# Designing a minibinder for a plasmid stabilization protein

The target is a plasmid stabilization system protein from Bacteria candidate phyla.

Target sequence: MKIVESHKFRKSFNSLDISVKRKTQKQFNLFLQNVFHPSLNTEKLEPKNKNIWSFRIDKNFRVIFTFTDKEKIYILDIGPHNIYKKIK

Starting binder: QKKEKEEEEAKEKAAEELLEAIEKIAKKLKKSKLSKKAKMKILLSAFFDLYFYLQIYYNIQPSDLEKAYKKYKKKYPPKELEKLIEELED

Co-folded model of the target and the binder:
């Protein structure tokens, strides 16, 4: 599995509070082992045809990503629960 | 086997480079007039930014970083980092 981060994700991550950065690192450790690890609550977002997914950092923060070419993941952003309403 | 060895060496090298970068930051923070709270915030933020990069691109696990730290400490004692941590924990 190959992962690439967007510039937007990098900027968003670098601006997070330290506690959220730490939780994000822990959750990414699980994600890298298994994209569908139960603790992540990974889900495909509406509309389903855009192939946009999210996983949970904590009750307030989510990471959004997409599957690109086979076995490749593109990390789109991290932010509050409502960030995927901004994706079109 | 050859690719696995090369990948493990790359992980080790990347982890060592992270530790070198953190030591340089600790050295600059030691000389600064910032509060203990501000120094800790900068140090931890830099660590997570750097470690996260390694996690994504090198698949570095906590155990890899722990192993690299033990080797790095033995070869290049991180005196500035350790001293700063002691100051901040007080």
């Amino acid at each position: 599995m190959k992962i690439v981060e967007s510039h937007k994700f990098r900027k968003s991550f670098n601006s997070l509070d330290i506690s959220v950065k730490r939780k994000t690192q822990k959750q990414f450790n699980l994600f890298l082992q298994n994209v569908f690890h139960p603790s992540l609550n990974t889900e495909k977002l509406e509309p389903k045809n855009k192939n946009i997914w999210s996983f949970r950092i904590d009750k307030n923060f989510r990471v959004i990503f997409t599957f690109t070419d086979k076995e490749k993941i593109y990390i789109l952003d991290i932010g509050p629960h409502n960030i995927y309403k901004k994706i079109k | 086997q050859k690719k696995e060895k090369e990948e493990e060496e790359a992980k080790e090298k990347a982890a060592e480079e992270l530790l070198e970068a953190i030591e340089k930051i600790a050295k600059k923070l030691k000389k600064s007039k910032l509060s203990k709270k501000a120094k800790m915030k900068i140090l931890l933020s830099a660590f997570f930014d750097l470690y996260f990069y390694l996690q994504i691109y090198y698949n570095i696990q906590p155990s890899d970083l722990e192993k690299a730290y033990k080797k790095y400490k033995k070869k290049y004692p991180p005196k500035e980092l350790e001293k700063l941590i002691e100051e901040l924990e007080d």

All structures and outcomes here are computed, not measured.

## Round 1: K41E, F52M

Problem: How does the binder fare with K to E at position 41 and F to M at 52?

Solution: It ranks worse, so the start is retained. Neither version has a reliably placed binding pose, leaving no contacts to interpret.

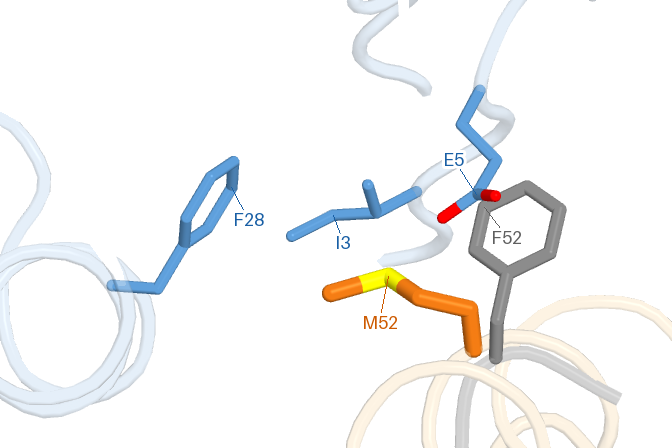
F52M near target I3, E5 and F28, with old side chains gray, new ones orange and target residues blue. The close-ups each come from a single predicted structure, whose polar contacts are dashed; the text counts only contacts that most of the models share.

## Round 2: L44M, S45T

Problem: What follows from L to M at position 44 and S to T at 45?

Solution: The pair underperforms in silico and is dropped. These conservative changes in helix 2 leave the pose uncertain.

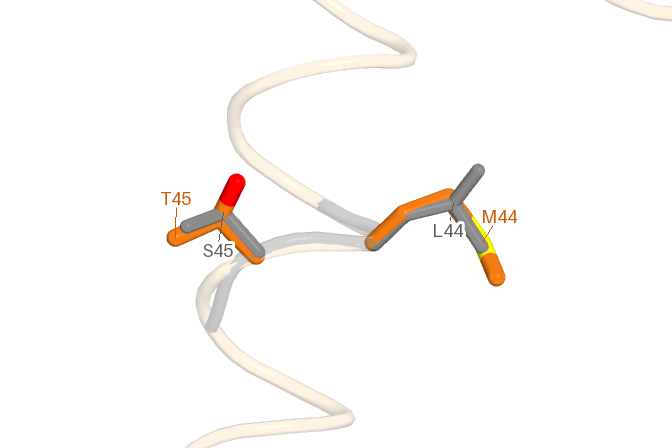
L44M and S45T, with no target residue close enough to draw.

## Round 3: I56M

Problem: What does I to M at position 56 do?

Solution: It is predicted to be harmful and is discarded. The side chain becomes more flexible, but without a dependable pose the cause is unclear.

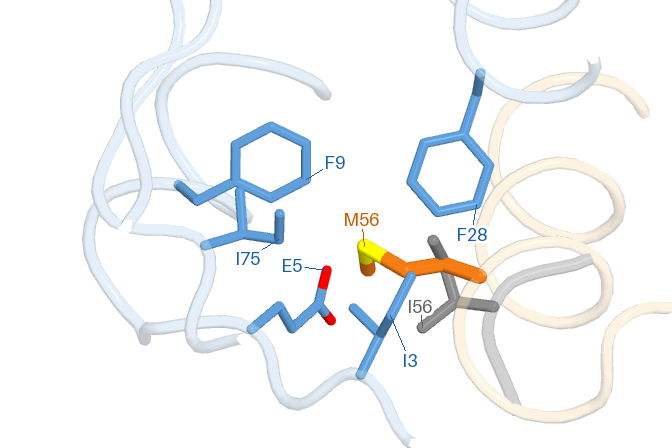
I56M near target I3, E5, F9, F28 and I75.

## Round 4: K41I, Y51N, F52V, Q61S

Problem: What about K to I at position 41, Y to N at 51, F to V at 52 and Q to S at 61?

Solution: The set ranks worse, again without a trustworthy pose. The start remains the best design so far.

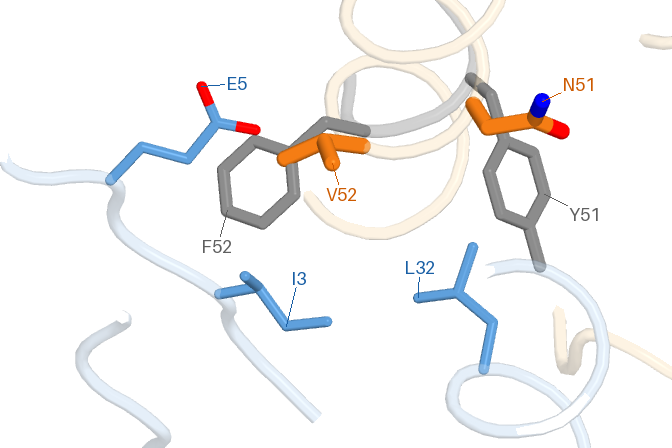
Y51N and F52V near target I3, E5 and L32.

## Round 5: D90Q

Problem: How does D to Q at position 90, the binder's C-terminus, fare?

Solution: It is expected to help and is kept. A credible pose emerges, with the backbone of Q90 hydrogen-bonding to target K26. Since that bond does not use the side chain, the benefit of removing the charge may be indirect.

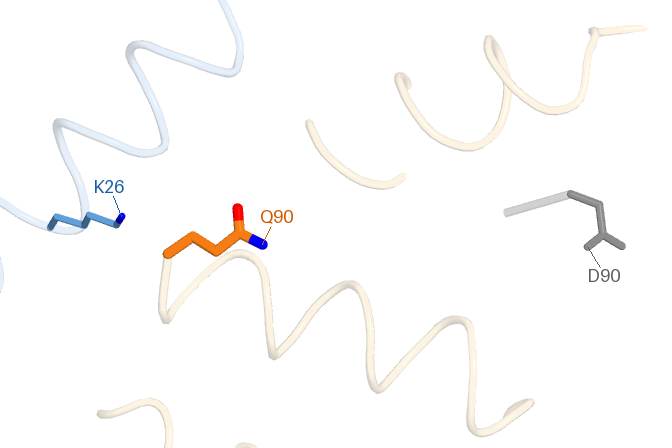
D90Q beside target K26.

## Round 6: F52L, Y53G, I56L, N59F

Problem: What comes of F to L at position 52, Y to G at 53, I to L at 56 and N to F at 59?

Solution: The modelled interaction gets much stronger, and all are carried forward. Binder L52 keeps the aromatic target residues F9, F13 and F28 while releasing T24 and Q25. L56 extends from target I3 to E5 and F28. F59 lies against target M1, I3 and L32, where asparagine only grazed L32. G53, like the tyrosine before it, makes little contact.

The backbone of binder D49 gains a hydrogen bond to target R10, while binder Y57 loses its hydrogen bond and packing with target E5. Better coverage of the hydrophobic patch plausibly explains the gain, but no single substitution can claim it.

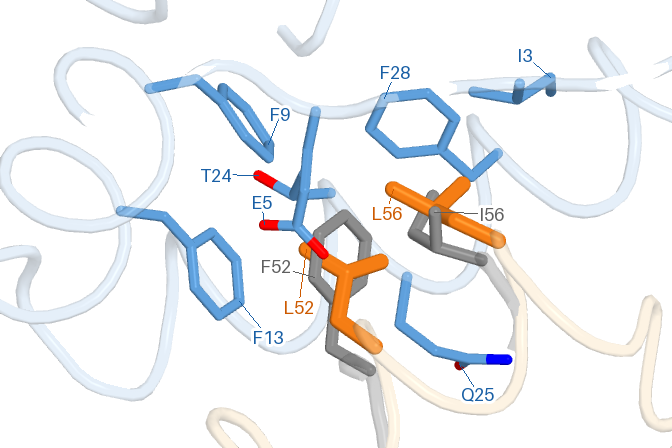
F52L and I56L among target I3, E5, F9, F13, T24, Q25 and F28.

## Round 7: Y51S, L52F, L56V

Problem: What happens with Y to S at position 51, L to F at 52 and L to V at 56?

Solution: The variant ranks far worse and is rejected, with no reliable pose. It shortens binder Y51, which rested on target Q25, and reshapes both leucines flanking target F28. Any of these could disturb the fit.

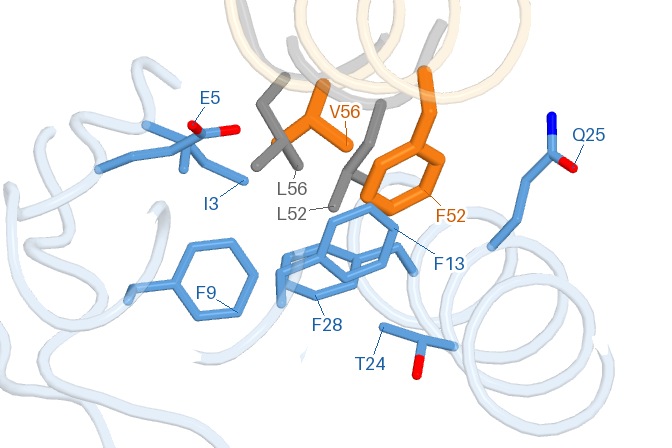
L52F and L56V near target I3, F9, F13 and F28.

## Round 8: F48Y, Y51D

Problem: How do F to Y at position 48 and Y to D at 51 perform?

Solution: They are expected to hurt badly and are dropped, as the pose becomes uncertain. Binder F48 lay against target I18, K21, R22 and Q25. Tyrosine preserves that ring, whereas aspartate at 51 replaces a ring with a charge, making it the likelier cause.

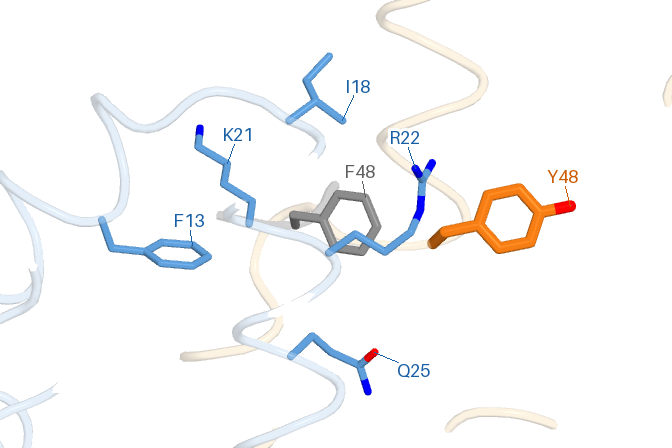
F48Y near target F13, I18, K21, R22 and Q25.

## Round 9: K41M, G53A, F59I

Problem: What results from K to M at position 41, G to A at 53 and F to I at 59?

Solution: The design underperforms heavily in silico, loses its defined pose and is discarded. Binder K41 touched target I18, and F59 covered target M1, I3 and L32. Alanine at 53 might crowd target E5 or R10, but the effects cannot be separated.

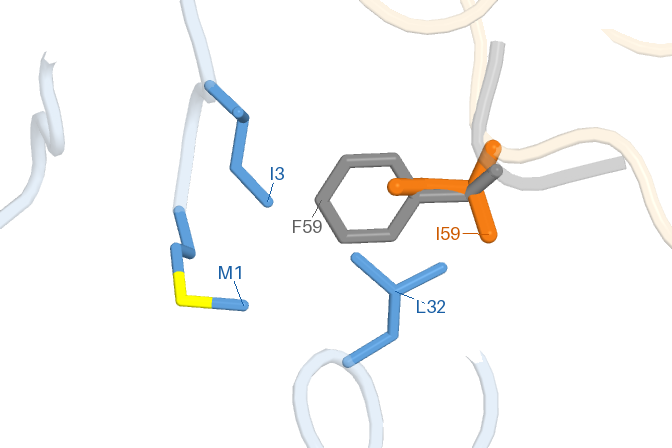
F59I near target M1, I3 and L32.

## Round 10: S45L, F48L, Y51H, F59Y

Problem: What about S to L at position 45, F to L at 48, Y to H at 51 and F to Y at 59?

Solution: The set is predicted to be very harmful and is not kept. No convincing pose remains. Leucine cannot reproduce the side-chain hydrogen bonding available to binder S45, which bonded to target K21, and position 48 loses its broad ring. Both may contribute.

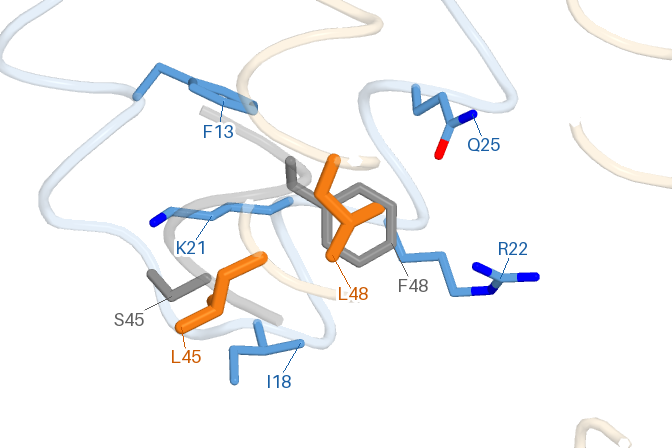
S45L and F48L near target I18, K21, R22 and Q25.

## Round 11: L52W, L56Y

Problem: What is the effect of L to W at position 52 and L to Y at 56?

Solution: The modelled interaction gets much weaker and the pose uncertain, so the leucines stay. Two large rings probably overfill the space around target F28.

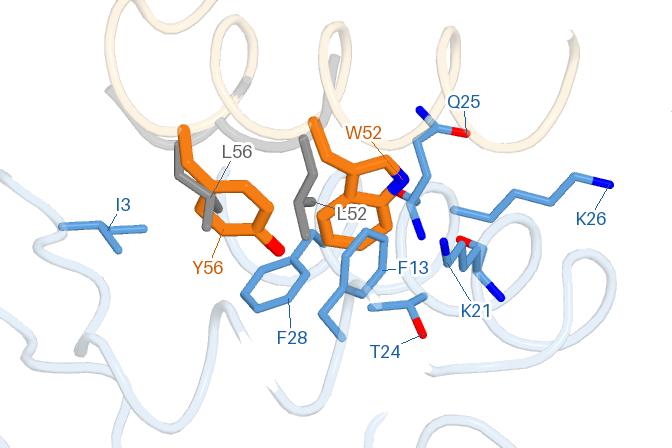
L52W and L56Y near target I3, F13, Q25 and F28.

## Round 12: L44F, F48Y

Problem: How do L to F at position 44 and F to Y at 48 fare?

Solution: They are predicted to be harmless but bring no gain, so neither is adopted. Binder F44 still touches target I18 and Y48 keeps the partners of F48, though binder K41 loses I18. This tolerance of Y48 strengthens the suspicion against D51 in round 8.

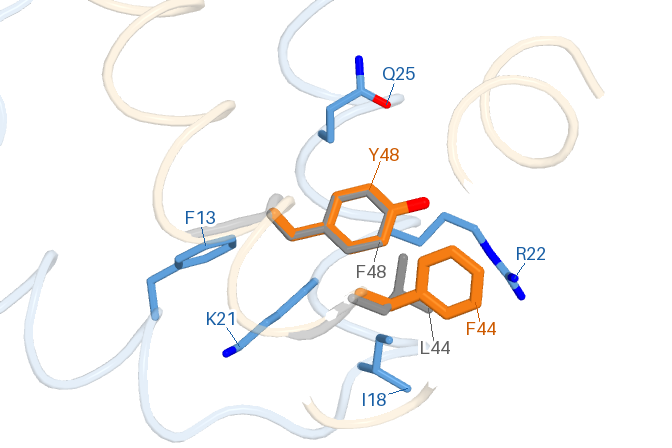
L44F and F48Y near target I18, K21, R22 and Q25.

## Round 13: F59L, P78S, E87L

Problem: What follows from F to L at position 59, P to S at 78 and E to L at 87?

Solution: The variant outperforms in silico and becomes the best design so far. Binder L59 retains only target I3, and position 78 stays out of steady contact. However, the backbone of L87 now hydrogen-bonds to target R22, and binder P62 meets target N29. These additions may outweigh the lost packing.

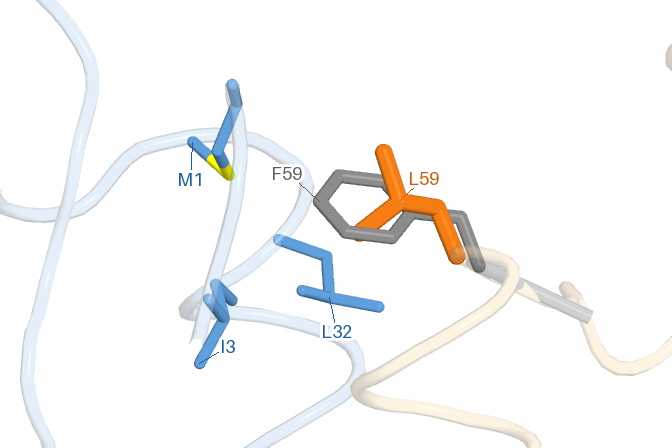
F59L near target M1, I3 and L32.

## Round 14: K41M, F48W, L87Y

Problem: What happens with K to M at position 41, F to W at 48 and L to Y at 87?

Solution: The design ranks far worse, lacks a reliable pose and is dropped. Tryptophan may be too large between target I18 and Q25, although M41 also featured in round 9's decline and Y87 could disturb the bond to target R22.

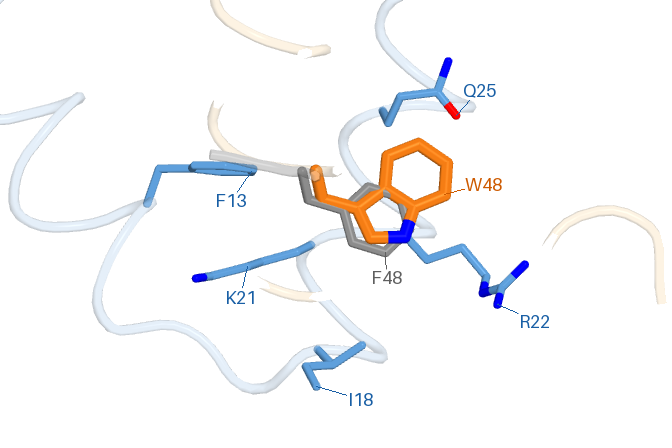
F48W near target F13, I18, K21, R22 and Q25.

## Round 15: S45R, L52F, Q90F

Problem: What comes of S to R at position 45, L to F at 52 and Q to F at 90?

Solution: They are expected to hurt greatly and are rejected, with the pose again unresolved. Arginine puts a positive charge beside target K21, suggesting repulsion. F52 was compatible with a pose in round 5, and Q90 only brushed target R22 and K26, so their roles are unclear.

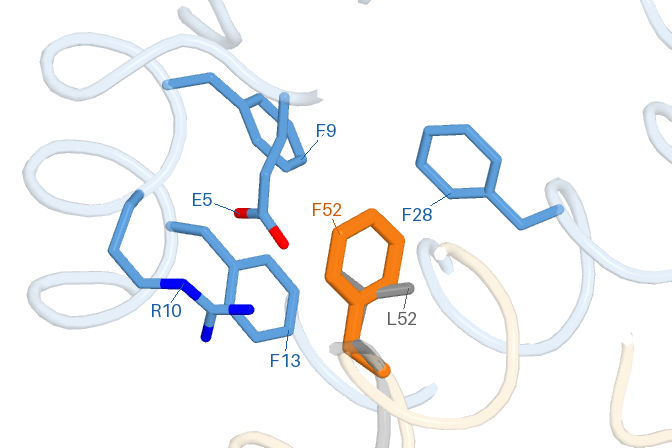
L52F near target E5, F9, R10, F13 and F28.

## Round 16: A21V, L88A

Problem: How do A to V at position 21 and L to A at 88 perform?

Solution: The pair is predicted to be helpful and is kept. Binder position 21 has no steady target contact either way. L88 only skimmed target R22, whereas the backbone of A88 hydrogen-bonds to it, and Q90 regains its backbone bond to target K26. The smaller side chain may let the tail settle closer.

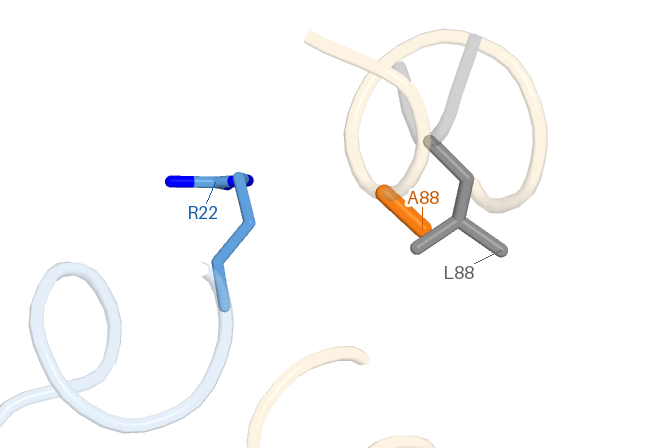
L88A beside target R22.

## The resulting design

The round 16 design is the overall best, ranking far above the start with a confidently predicted interface.

Final binder: QKKEKEEEEAKEKAAEELLEVIEKIAKKLKKSKLSKKAKMKILLSAFFDLYLGLQLYYLIQPSDLEKAYKKYKKKYPSKELEKLIELAEQ

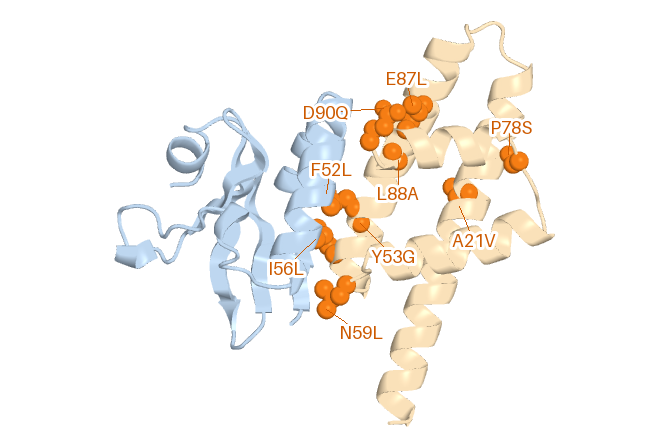
The final complex, with the target pale blue, the binder pale orange and side chains changed from the start as orange spheres.

## What this target wants

The predictions favor medium-sized hydrophobic side chains on the patch formed by target M1, I3, F9, F13 and F28, here leucines at binder positions 52, 56 and 59. Small glycine accompanies them at 53. Position 48 suits F or Y against target I18, K21, R22 and Q25, with Y51 beside Q25 and K41 and L44 on I18.

Polar contacts complete the modelled interface. Binder S45 hydrogen-bonds and D49 forms a salt bridge to target K21, while binder Q55 bonds to target N29 and the backbone of Q25. The binder's backbone at 87, 88 and 90 engages target R22 and K26, and the preferred designs have uncharged side chains there.

The predictions disfavor tryptophan at 48, paired large rings at 52 and 56, long side chains at 45 and loss of the tyrosine at 51. Each was tested alongside other substitutions, so these cautions remain inferences.